# Editing a minibinder against the methyltransferase RsmD

The target was RsmD from Eubacteriales, the enzyme that methylates guanine 966 of 16S ribosomal RNA. The site on it combined a helix bearing a tyrosine and two arginines, a short hydrophobic strand, and another helical stretch with two more arginines. All structures and binding outcomes described here were computed, not measured.

Target sequence: MPRIISGKAKGVKLVMPAGLTCRPTPGRTKEALFSILGSRVEGARVLDIFAGSGQIALEALSRGASRAVMIENNRKALAAIYENIRRTKLGEGAVVLPGDYRSRLERLVRQKNLFDLIYLDPPWPQAADLLRLRAEKLAALLEEDGILIVETDGEELAANLFSPPLAWLRSCQYGRGVLSFYQFQSQ

Starting binder sequence: DDFEWVEAERGGREYEILRMDDDENDGYVYVVIYEDDDGILYQFMFEEPRGDDDREIDVDRVLRRVQ

Predicted starting complex, target first:
Amino acid sequence: MPRIISGKAKGVKLVMPAGLTCRPTPGRTKEALFSILGSRVEGARVLDIFAGSGQIALEALSRGASRAVMIENNRKALAAIYENIRRTKLGEGAVVLPGDYRSRLERLVRQKNLFDLIYLDPPWPQAADLLRLRAEKLAALLEEDGILIVETDGEELAANLFSPPLAWLRSCQYGRGVLSFYQFQSQ
Amino acid sequence: DDFEWVEAERGGREYEILRMDDDENDGYVYVVIYEDDDGILYQFMFEEPRGDDDREIDVDRVLRRVQ
């Protein structure tokens, strides 16, 4: 059912992880996300934390992102990610980091990686506590004019969750999903 | 299930190997994942036809494809 909406792989059907614990981001939510991001996607380096099937990262690559790094530890989700990379033929820009997100984030920071877009769909219901504990590392991975996006299942995150150094820009609700956007404050 | 994961250690290095069925081409897609001594992550994806006895992943053969 889920598909790439736009770009080089437009229309390609994506597989979902086997089982019932992973739900696809609705097409309207994904369309809205990329409409808001607009031209920021072209050439962007993208980090997709809790990547699931990889649909956000692969959509970004299809729309012209230069690289998308996907963190995922669930073996069924990882199998779906690799199958979807093969289906979309977006492998040149795709990097999969299997394993625990905490250790993968620490490594990315240590290696001085920076991203223009960071996307997270953390496990509910502990999203805010989980993100608060990792706020410093997330900010360390974000380019000065980059955007951090968090998807939650109906839960609106506190505006000051990453402040300082990241300021809340806006939150948008699309069905059950809420997208919240954060960025470094301009000087 | 349309896939299988195997963990293996060879020469002091840990590998993760994913094998996915490729029914369209009557074969498999393999992904081999490991880190080198400098901590650089490597991922290799390649295809192979089905063999005579594919009940288990032949780790040594698969690893030879990426070395």
């Amino acid at each position: 059912m889920p598909r790439i909406i736009s770009g080089k792989a437009k229309g390609v059907k994506l597989v979902m992880p086997a089982g019932l614990t992973c739900r696809p981001t609705p097409g309207r939510t994904k369309e809205a996300l990329f409409s808001i991001l607009g031209s920021r996607v072209e050439g962007a380096r993208v980090l997709d934390i809790f990547a699931g099937s990889g649909q956000i990262a692969l959509e970004a690559l299809s729309r012209g992102a230069s690289r998308a790094v996907m963190i995922e530890n669930n073996r069924k989700a990882l199998a779906a990610i690799y199958e979807n990379i093969r289906r979309t033929k977006l492998g040149e820009g795709a990097v999969v980091l299997p394993g625990d997100y905490r250790s993968r984030l620490e490594r990315l920071v240590r290696q001085k990686n920076l991203f223009d877009l960071i996307y997270l769909d953390p496990p509910w219901p502990q999203a805010a506590d989980l993100l608060r504990l990792r706020a410093e590392k997330l900010a360390a991975l974000l380019e000065e004019d980059g955007i951090l996006i968090v998807e939650t299942d109906g839960e609106e995150l506190a505006a000051n969750l990453f402040s300082p150094p990241l300021a809340w820009l806006r939150s948008c609700q699309y069905g059950r999903g809420v997208l919240s956007f954060y960025q470094f404050q301009s000087q | 299930d349309d896939f299988e994961w195997v963990e293996a250690e060879r020469g002091g290095r840990e590998y993760e190997i994913l094998r996915m069925d490729d029914d369209e081409n009557d074969g498999y897609v393999y992904v081999v994942i490991y880190e080198d001594d400098d901590g650089i992550l490597y991922q290799f994806m390649f295809e192979e036809p089905r063999g005579d006895d594919d009940r288990e992943i032949d780790v040594d053969r698969v690893l030879r494809r990426v070395q």

The 67-residue binder met this site with four strands. Its Leu18, Met20, Val31, Ile33, Gln43 and Met45 surrounded target Tyr82, while its Glu7 paired with target Arg75 and its Glu35 with target Arg104 and Arg107. Each step edited the current lead, meaning the best design up to that point.

## Step 1: Trp5→Tyr/Met20→Arg

Trp5→Tyr/Met20→Arg was predicted to impair binding severely, and the starting design was kept. Binder Trp5 had rested on target Arg75 and Leu78 and hydrogen-bonded to the Arg75 backbone, while binder Met20 lay against target Tyr82 and Glu83. The variant could not be placed reliably, and either the smaller ring or the new charge may have been responsible.

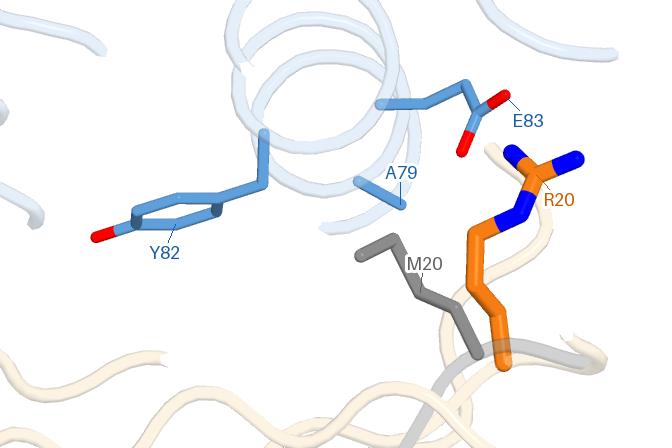
Met20→Arg is overlaid on the earlier pose near target Ala79, Tyr82 and Glu83, with the old side chain gray, the new one orange and target residues blue. Only one of the repeated predictions is pictured each time, with dashes for its possible hydrogen bonds; some don't hold up in repeat predictions, and the text doesn't count them.

## Step 2: Met20→Val/Leu41→Val

With Met20→Val/Leu41→Val, the design was expected to be a much weaker binder and was dropped. Both edits shortened hydrophobic side chains, one touching target Tyr82 and Glu83 and the other target Leu97. No dependable model of the complex emerged to show which mattered.

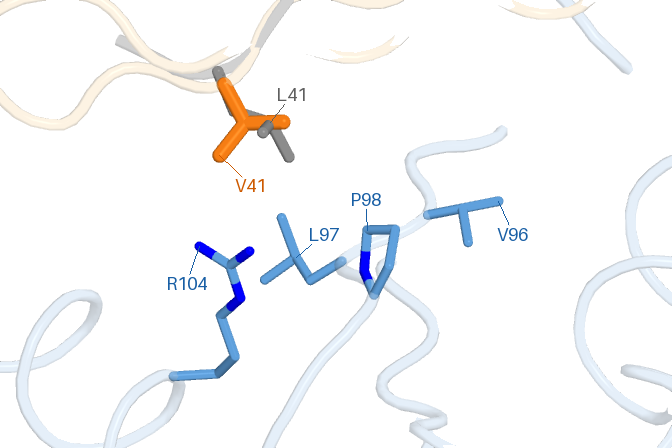
Leu41→Val is superimposed on the earlier pose beside target Val96, Leu97, Pro98 and Arg104.

## Step 3: Leu41→Val

Leu41→Val alone was predicted to improve binding and gave the new current lead. Valine still touched target Leu97, and its branched side chain generally suits strands. Binder Gln43 gained a hydrogen bond to the backbone of target Ala94, while binder Gly39 lost one to target Arg107. By comparison, Met20→Val was the likely liability in step 2.

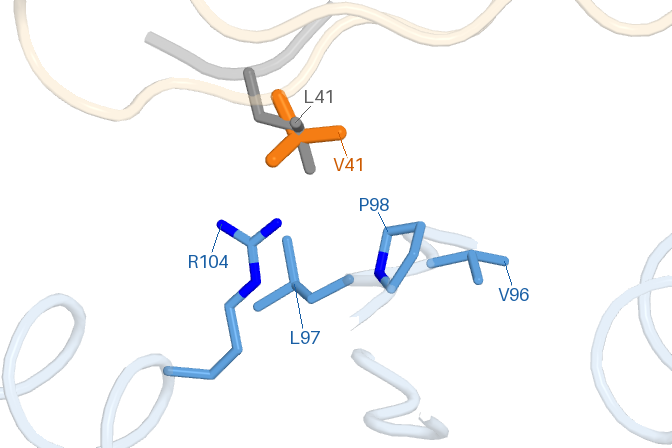
Leu41→Val is shown with target Val96, Leu97, Pro98 and Arg104.

## Step 4: Met20→Tyr/Ile33→Leu

Predicted affinity decreased sharply with Met20→Tyr/Ile33→Leu, so neither edit was kept. Both original residues had touched target Tyr82, with binder Ile33 also reaching target Pro98. A rigid ring or altered branching may have spoiled that fit, although the variant's position was too uncertain to tell.

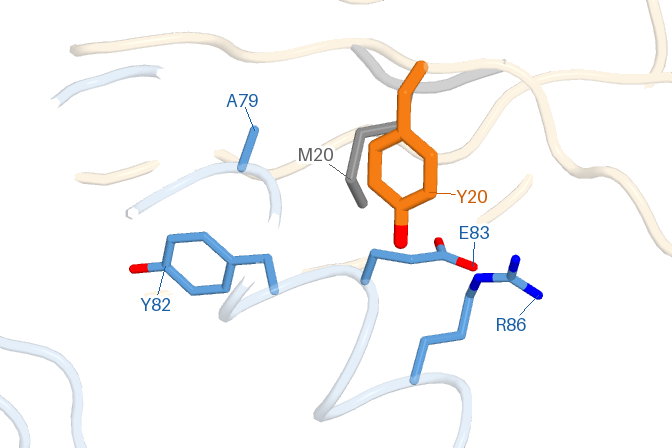
Met20→Tyr is laid onto the earlier pose near target Ala79, Tyr82, Glu83 and Arg86.

## Step 5: Glu16→Trp/Ile40→His

The Glu16→Trp/Ile40→His variant was predicted to bind far worse and was set aside. In the current lead, binder Glu16 formed a salt bridge with target Arg75; tryptophan leaned on target Pro98 instead. Binder Ile40 had only grazed target Gln111, and histidine found no lasting contact. The missing charge pair seemed the larger cost.

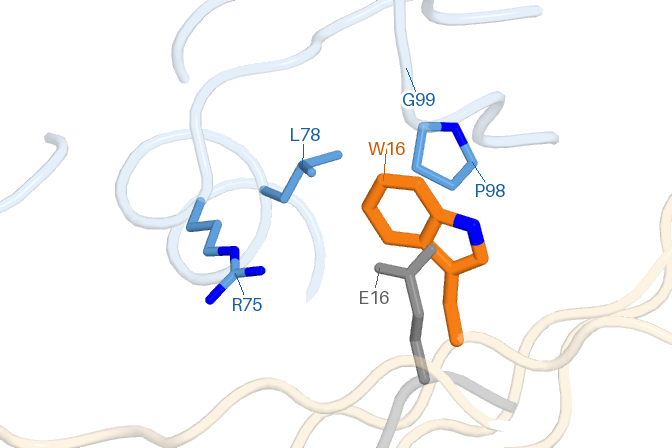
Glu16→Trp appears with target Arg75, Leu78, Pro98 and Gly99.

## Step 6: Trp5→Glu/Gln43→Trp

Trp5→Glu/Gln43→Trp was expected to hurt greatly and was discarded. It removed the ring lying on target Arg75 and Leu78, along with the amide that hydrogen-bonded to target Tyr82 and the backbone of Ala94 and Val96. Neither replacement offered similar chemistry, which may explain why no convincing bound arrangement was found.

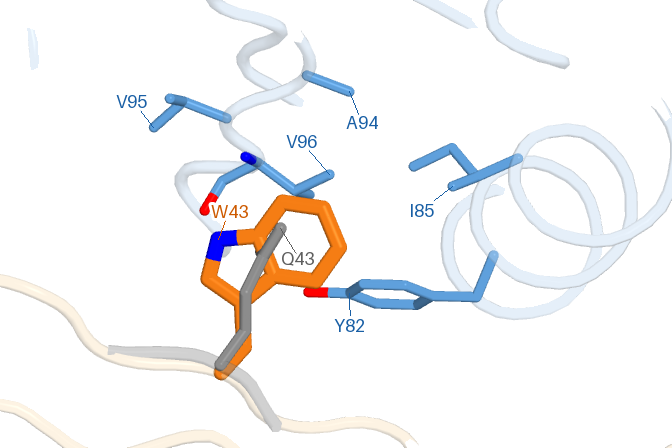
Gln43→Trp is overlaid on the earlier pose among target Tyr82, Ile85, Ala94, Val95 and Val96.

## Step 7: Val29→Ala/Met45→Ser

Val29→Ala/Met45→Ser brought a large decrease in predicted affinity, leaving the current lead unchanged. Both original side chains had touched target Arg86, and binder Met45 also met target Tyr82. Alanine and serine were probably too small to cover that surface, though their contacts could not be established.

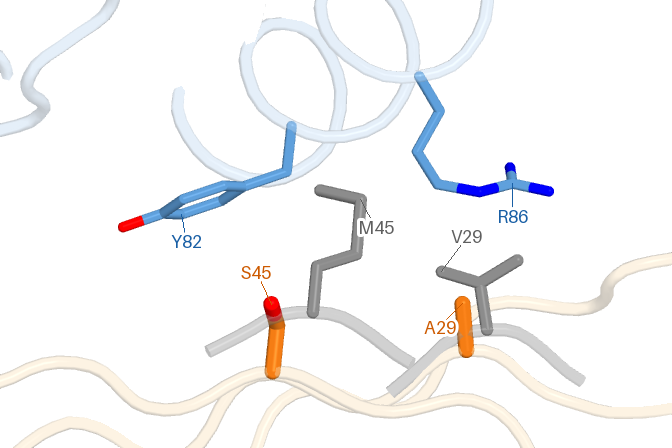
Val29→Ala/Met45→Ser is shown beside target Tyr82 and Arg86.

## Step 8: Trp5→Tyr/Met45→Val

The design carrying Trp5→Tyr/Met45→Val was expected to be a far weaker binder and went no further. Its placement was unresolved, but tyrosine may have missed tryptophan's hydrogen bond to the target Arg75 backbone, and valine may have fallen short of target Tyr82 and Arg86. As in step 1, a second edit obscured the effect of Trp5→Tyr.

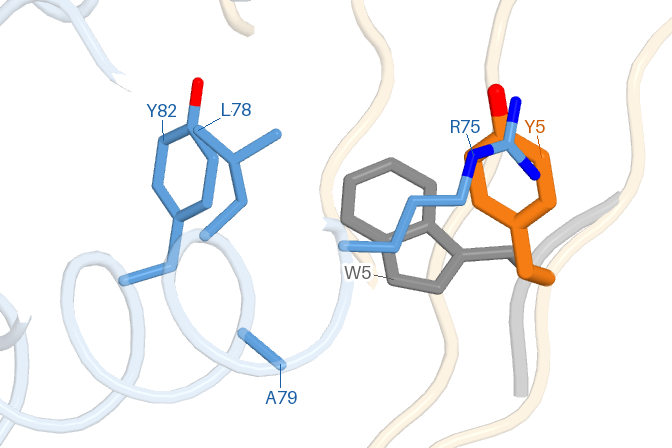
Trp5→Tyr is superimposed on the earlier pose near target Arg75, Leu78, Ala79 and Tyr82.

## Step 9: Glu16→Tyr

On its own, Glu16→Tyr was predicted to impair binding heavily and was rejected. The salt bridge to target Arg75 vanished, and tyrosine made no stable contact in return. Binder Trp5 also lost its hydrogen bond to that arginine's backbone. A new contact between binder Met20 and target Ala79 apparently could not compensate, suggesting that the acid helped anchor this region.

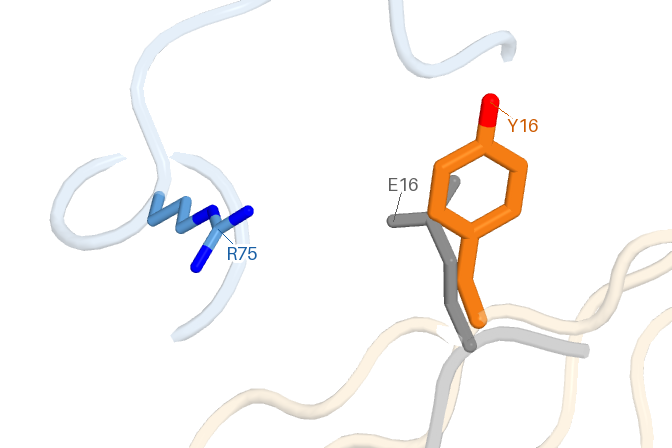
Glu16→Tyr is drawn with target Arg75.

## Step 10: Glu16→Arg/Val41→Met

After Glu16→Arg/Val41→Met, predicted affinity decreased steeply, and the current lead stood. A positive charge replaced an acidic partner of target Arg75, plausibly causing repulsion, while methionine may have crowded target Leu97. Without a trustworthy structure, neither explanation could be checked.

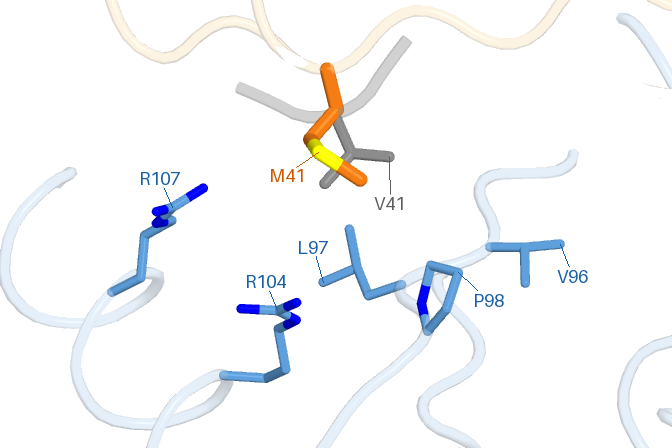
Val41→Met appears with target Val96, Leu97, Pro98, Arg104 and Arg107.

## Step 11: Glu16→Ser/Leu18→Ile

The Glu16→Ser/Leu18→Ile design was predicted to bind much worse and was not retained. Short, neutral serine could not supply the salt bridge to target Arg75, and isoleucine may have fitted poorly where leucine had met target Ala79 and Tyr82. How this variant would sit remained unclear.

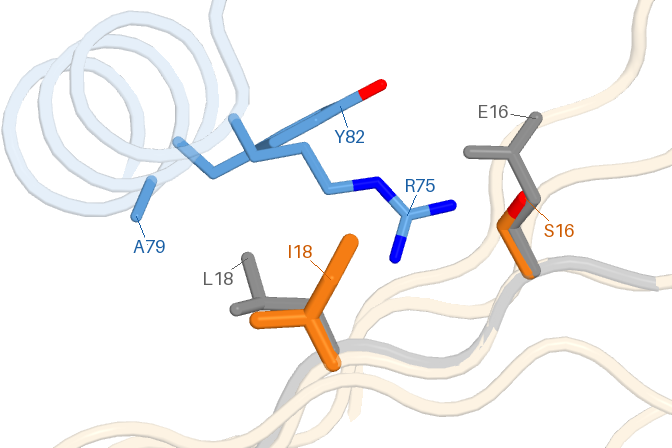
Glu16→Ser/Leu18→Ile is laid onto the earlier pose beside target Arg75, Ala79 and Tyr82.

## Step 12: Glu35→Leu

Glu35→Leu was expected to hurt badly, so the glutamate stayed. It had formed salt bridges with target Arg104 and Arg107, which uncharged leucine could not do. This single edit left the binder without a well-defined position, suggesting that the charge pairing was an important anchor.

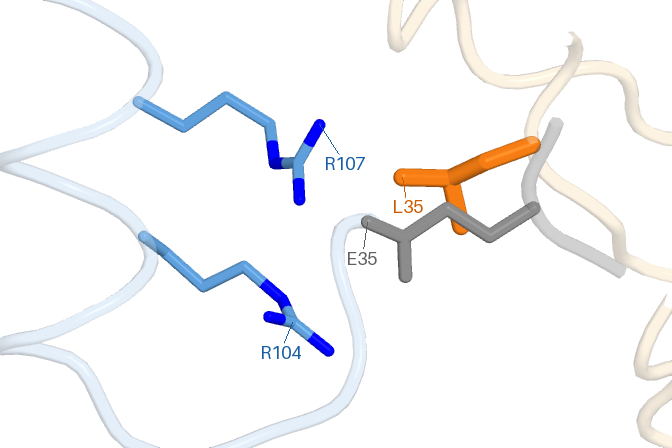
Glu35→Leu is shown with target Arg104 and Arg107.

## Step 13: Glu7→Asp/Gln43→Asn

Predicted affinity increased with Glu7→Asp/Gln43→Asn, and both edits joined Val41 in the current lead. Each shortened a side chain by one carbon while preserving its functional group. Binder Asp7 kept the salt bridge to target Arg75. Binder Asn43 kept hydrogen bonds to target Tyr82 and the Val96 backbone, lost the one to Ala94, and packed against Tyr82 instead of Val96. Shorter chains may have cost less flexibility on binding, but neither edit was tested alone.

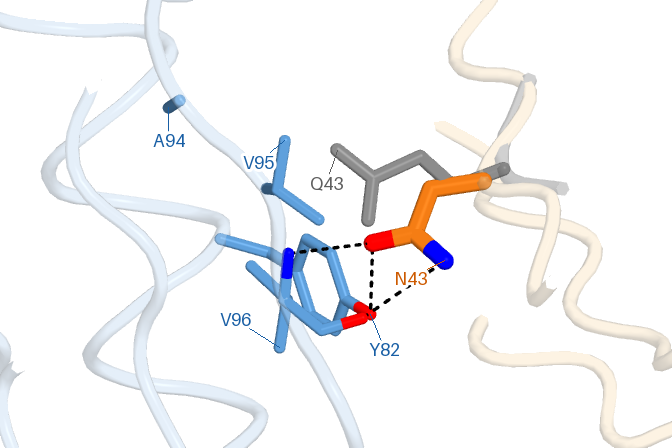
Gln43→Asn is drawn among target Tyr82, Ala94, Val95 and Val96.

## Step 14: Gly51→Arg

Gly51→Arg was predicted to leave binding about the same and was not carried forward. Neither residue made a persistent contact with the target from this binder loop, which probably explains why so large a chemical change mattered so little.

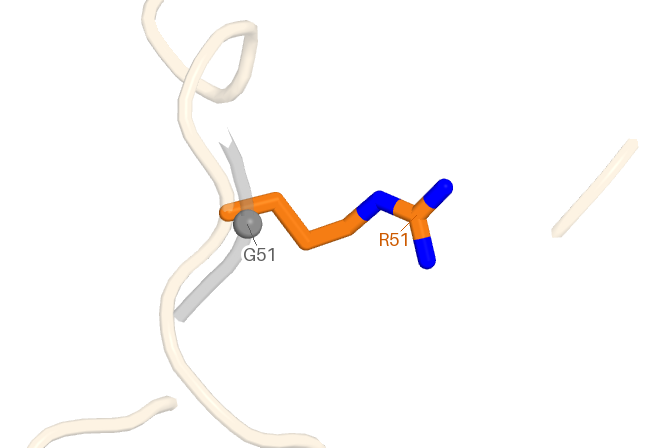
Gly51→Arg is shown with no target residue near enough to draw.

## Step 15: Tyr42→His/Phe44→His

With Tyr42→His/Phe44→His, the design was expected to be a stronger binder and became the current lead. These positions flanked Asn43 on the binder's fourth strand, and neither engaged the target steadily before or after. The contacts therefore did not explain the gain, nor could either histidine be credited separately.

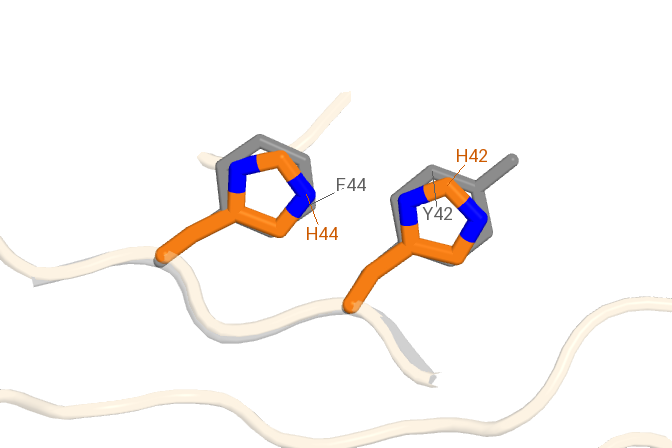
Tyr42→His/Phe44→His appears with no target residue within drawing range.

## Step 16: Met20→Val/Met45→Val

Met20→Val/Met45→Val was predicted to impair binding drastically, and both methionines were retained. Each had lain against target Tyr82, with binder Met20 also touching target Glu83. The variant gave no reliable complex, possibly because valine lacked the necessary reach, consistent with step 2.

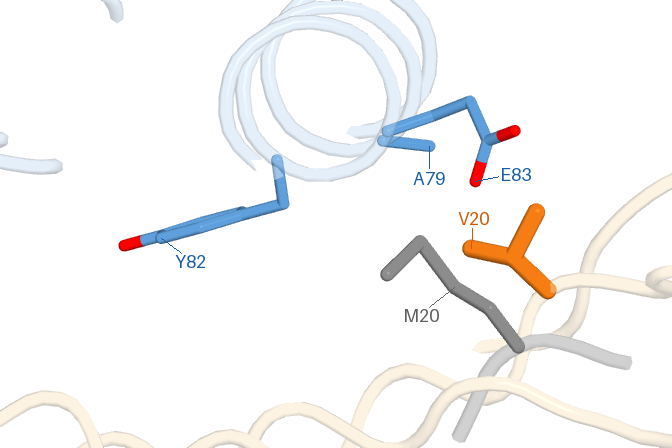
Met20→Val is shown near target Ala79, Tyr82 and Glu83.

## The final design

The best design came from step 15 and carried Glu7→Asp/Leu41→Val/Tyr42→His/Gln43→Asn/Phe44→His. It was predicted to bind far better than the starting design, and its interface was modelled with confidence.

Final binder sequence: DDFEWVDAERGGREYEILRMDDDENDGYVYVVIYEDDDGIVHNHMFEEPRGDDDREIDVDRVLRRVQ

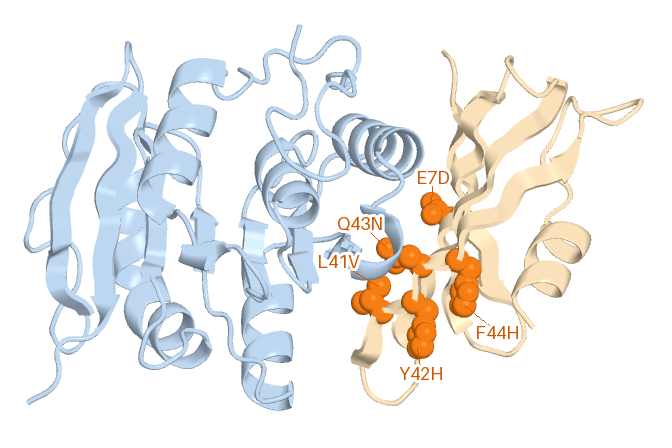
The whole final complex shows the target in pale blue and the binder in pale orange, with side chains that differ from the start as orange spheres.

## What this target wants from a binder

The predictions favored hydrophobic cover around target Tyr82, supplied by binder Leu18, Met20, Val31, Ile33 and Met45. Beside this patch, they favored valine at binder position 41 against target Leu97, and an amide at 43 that could hydrogen-bond to target Tyr82 and the Val96 backbone. Binder Phe3, Trp5 and Val29 extended the packing along the target helix.

Around this centre, the favored designs matched target arginines with binder acids: Asp7 and Glu16 for Arg75, and Glu35 for Arg104 and Arg107. Single edits gave the clearest support to Glu16 and Glu35. Binder Asp22 also paired with target Arg86 in the final model, but was never varied.

The predictions argued against removing the acids at binder positions 16 and 35, and against replacing Trp5, Met20 or Met45, although those three were changed only in paired edits. At the interface itself, they favored modest shortening that preserved both a side chain's chemistry and its main target partners.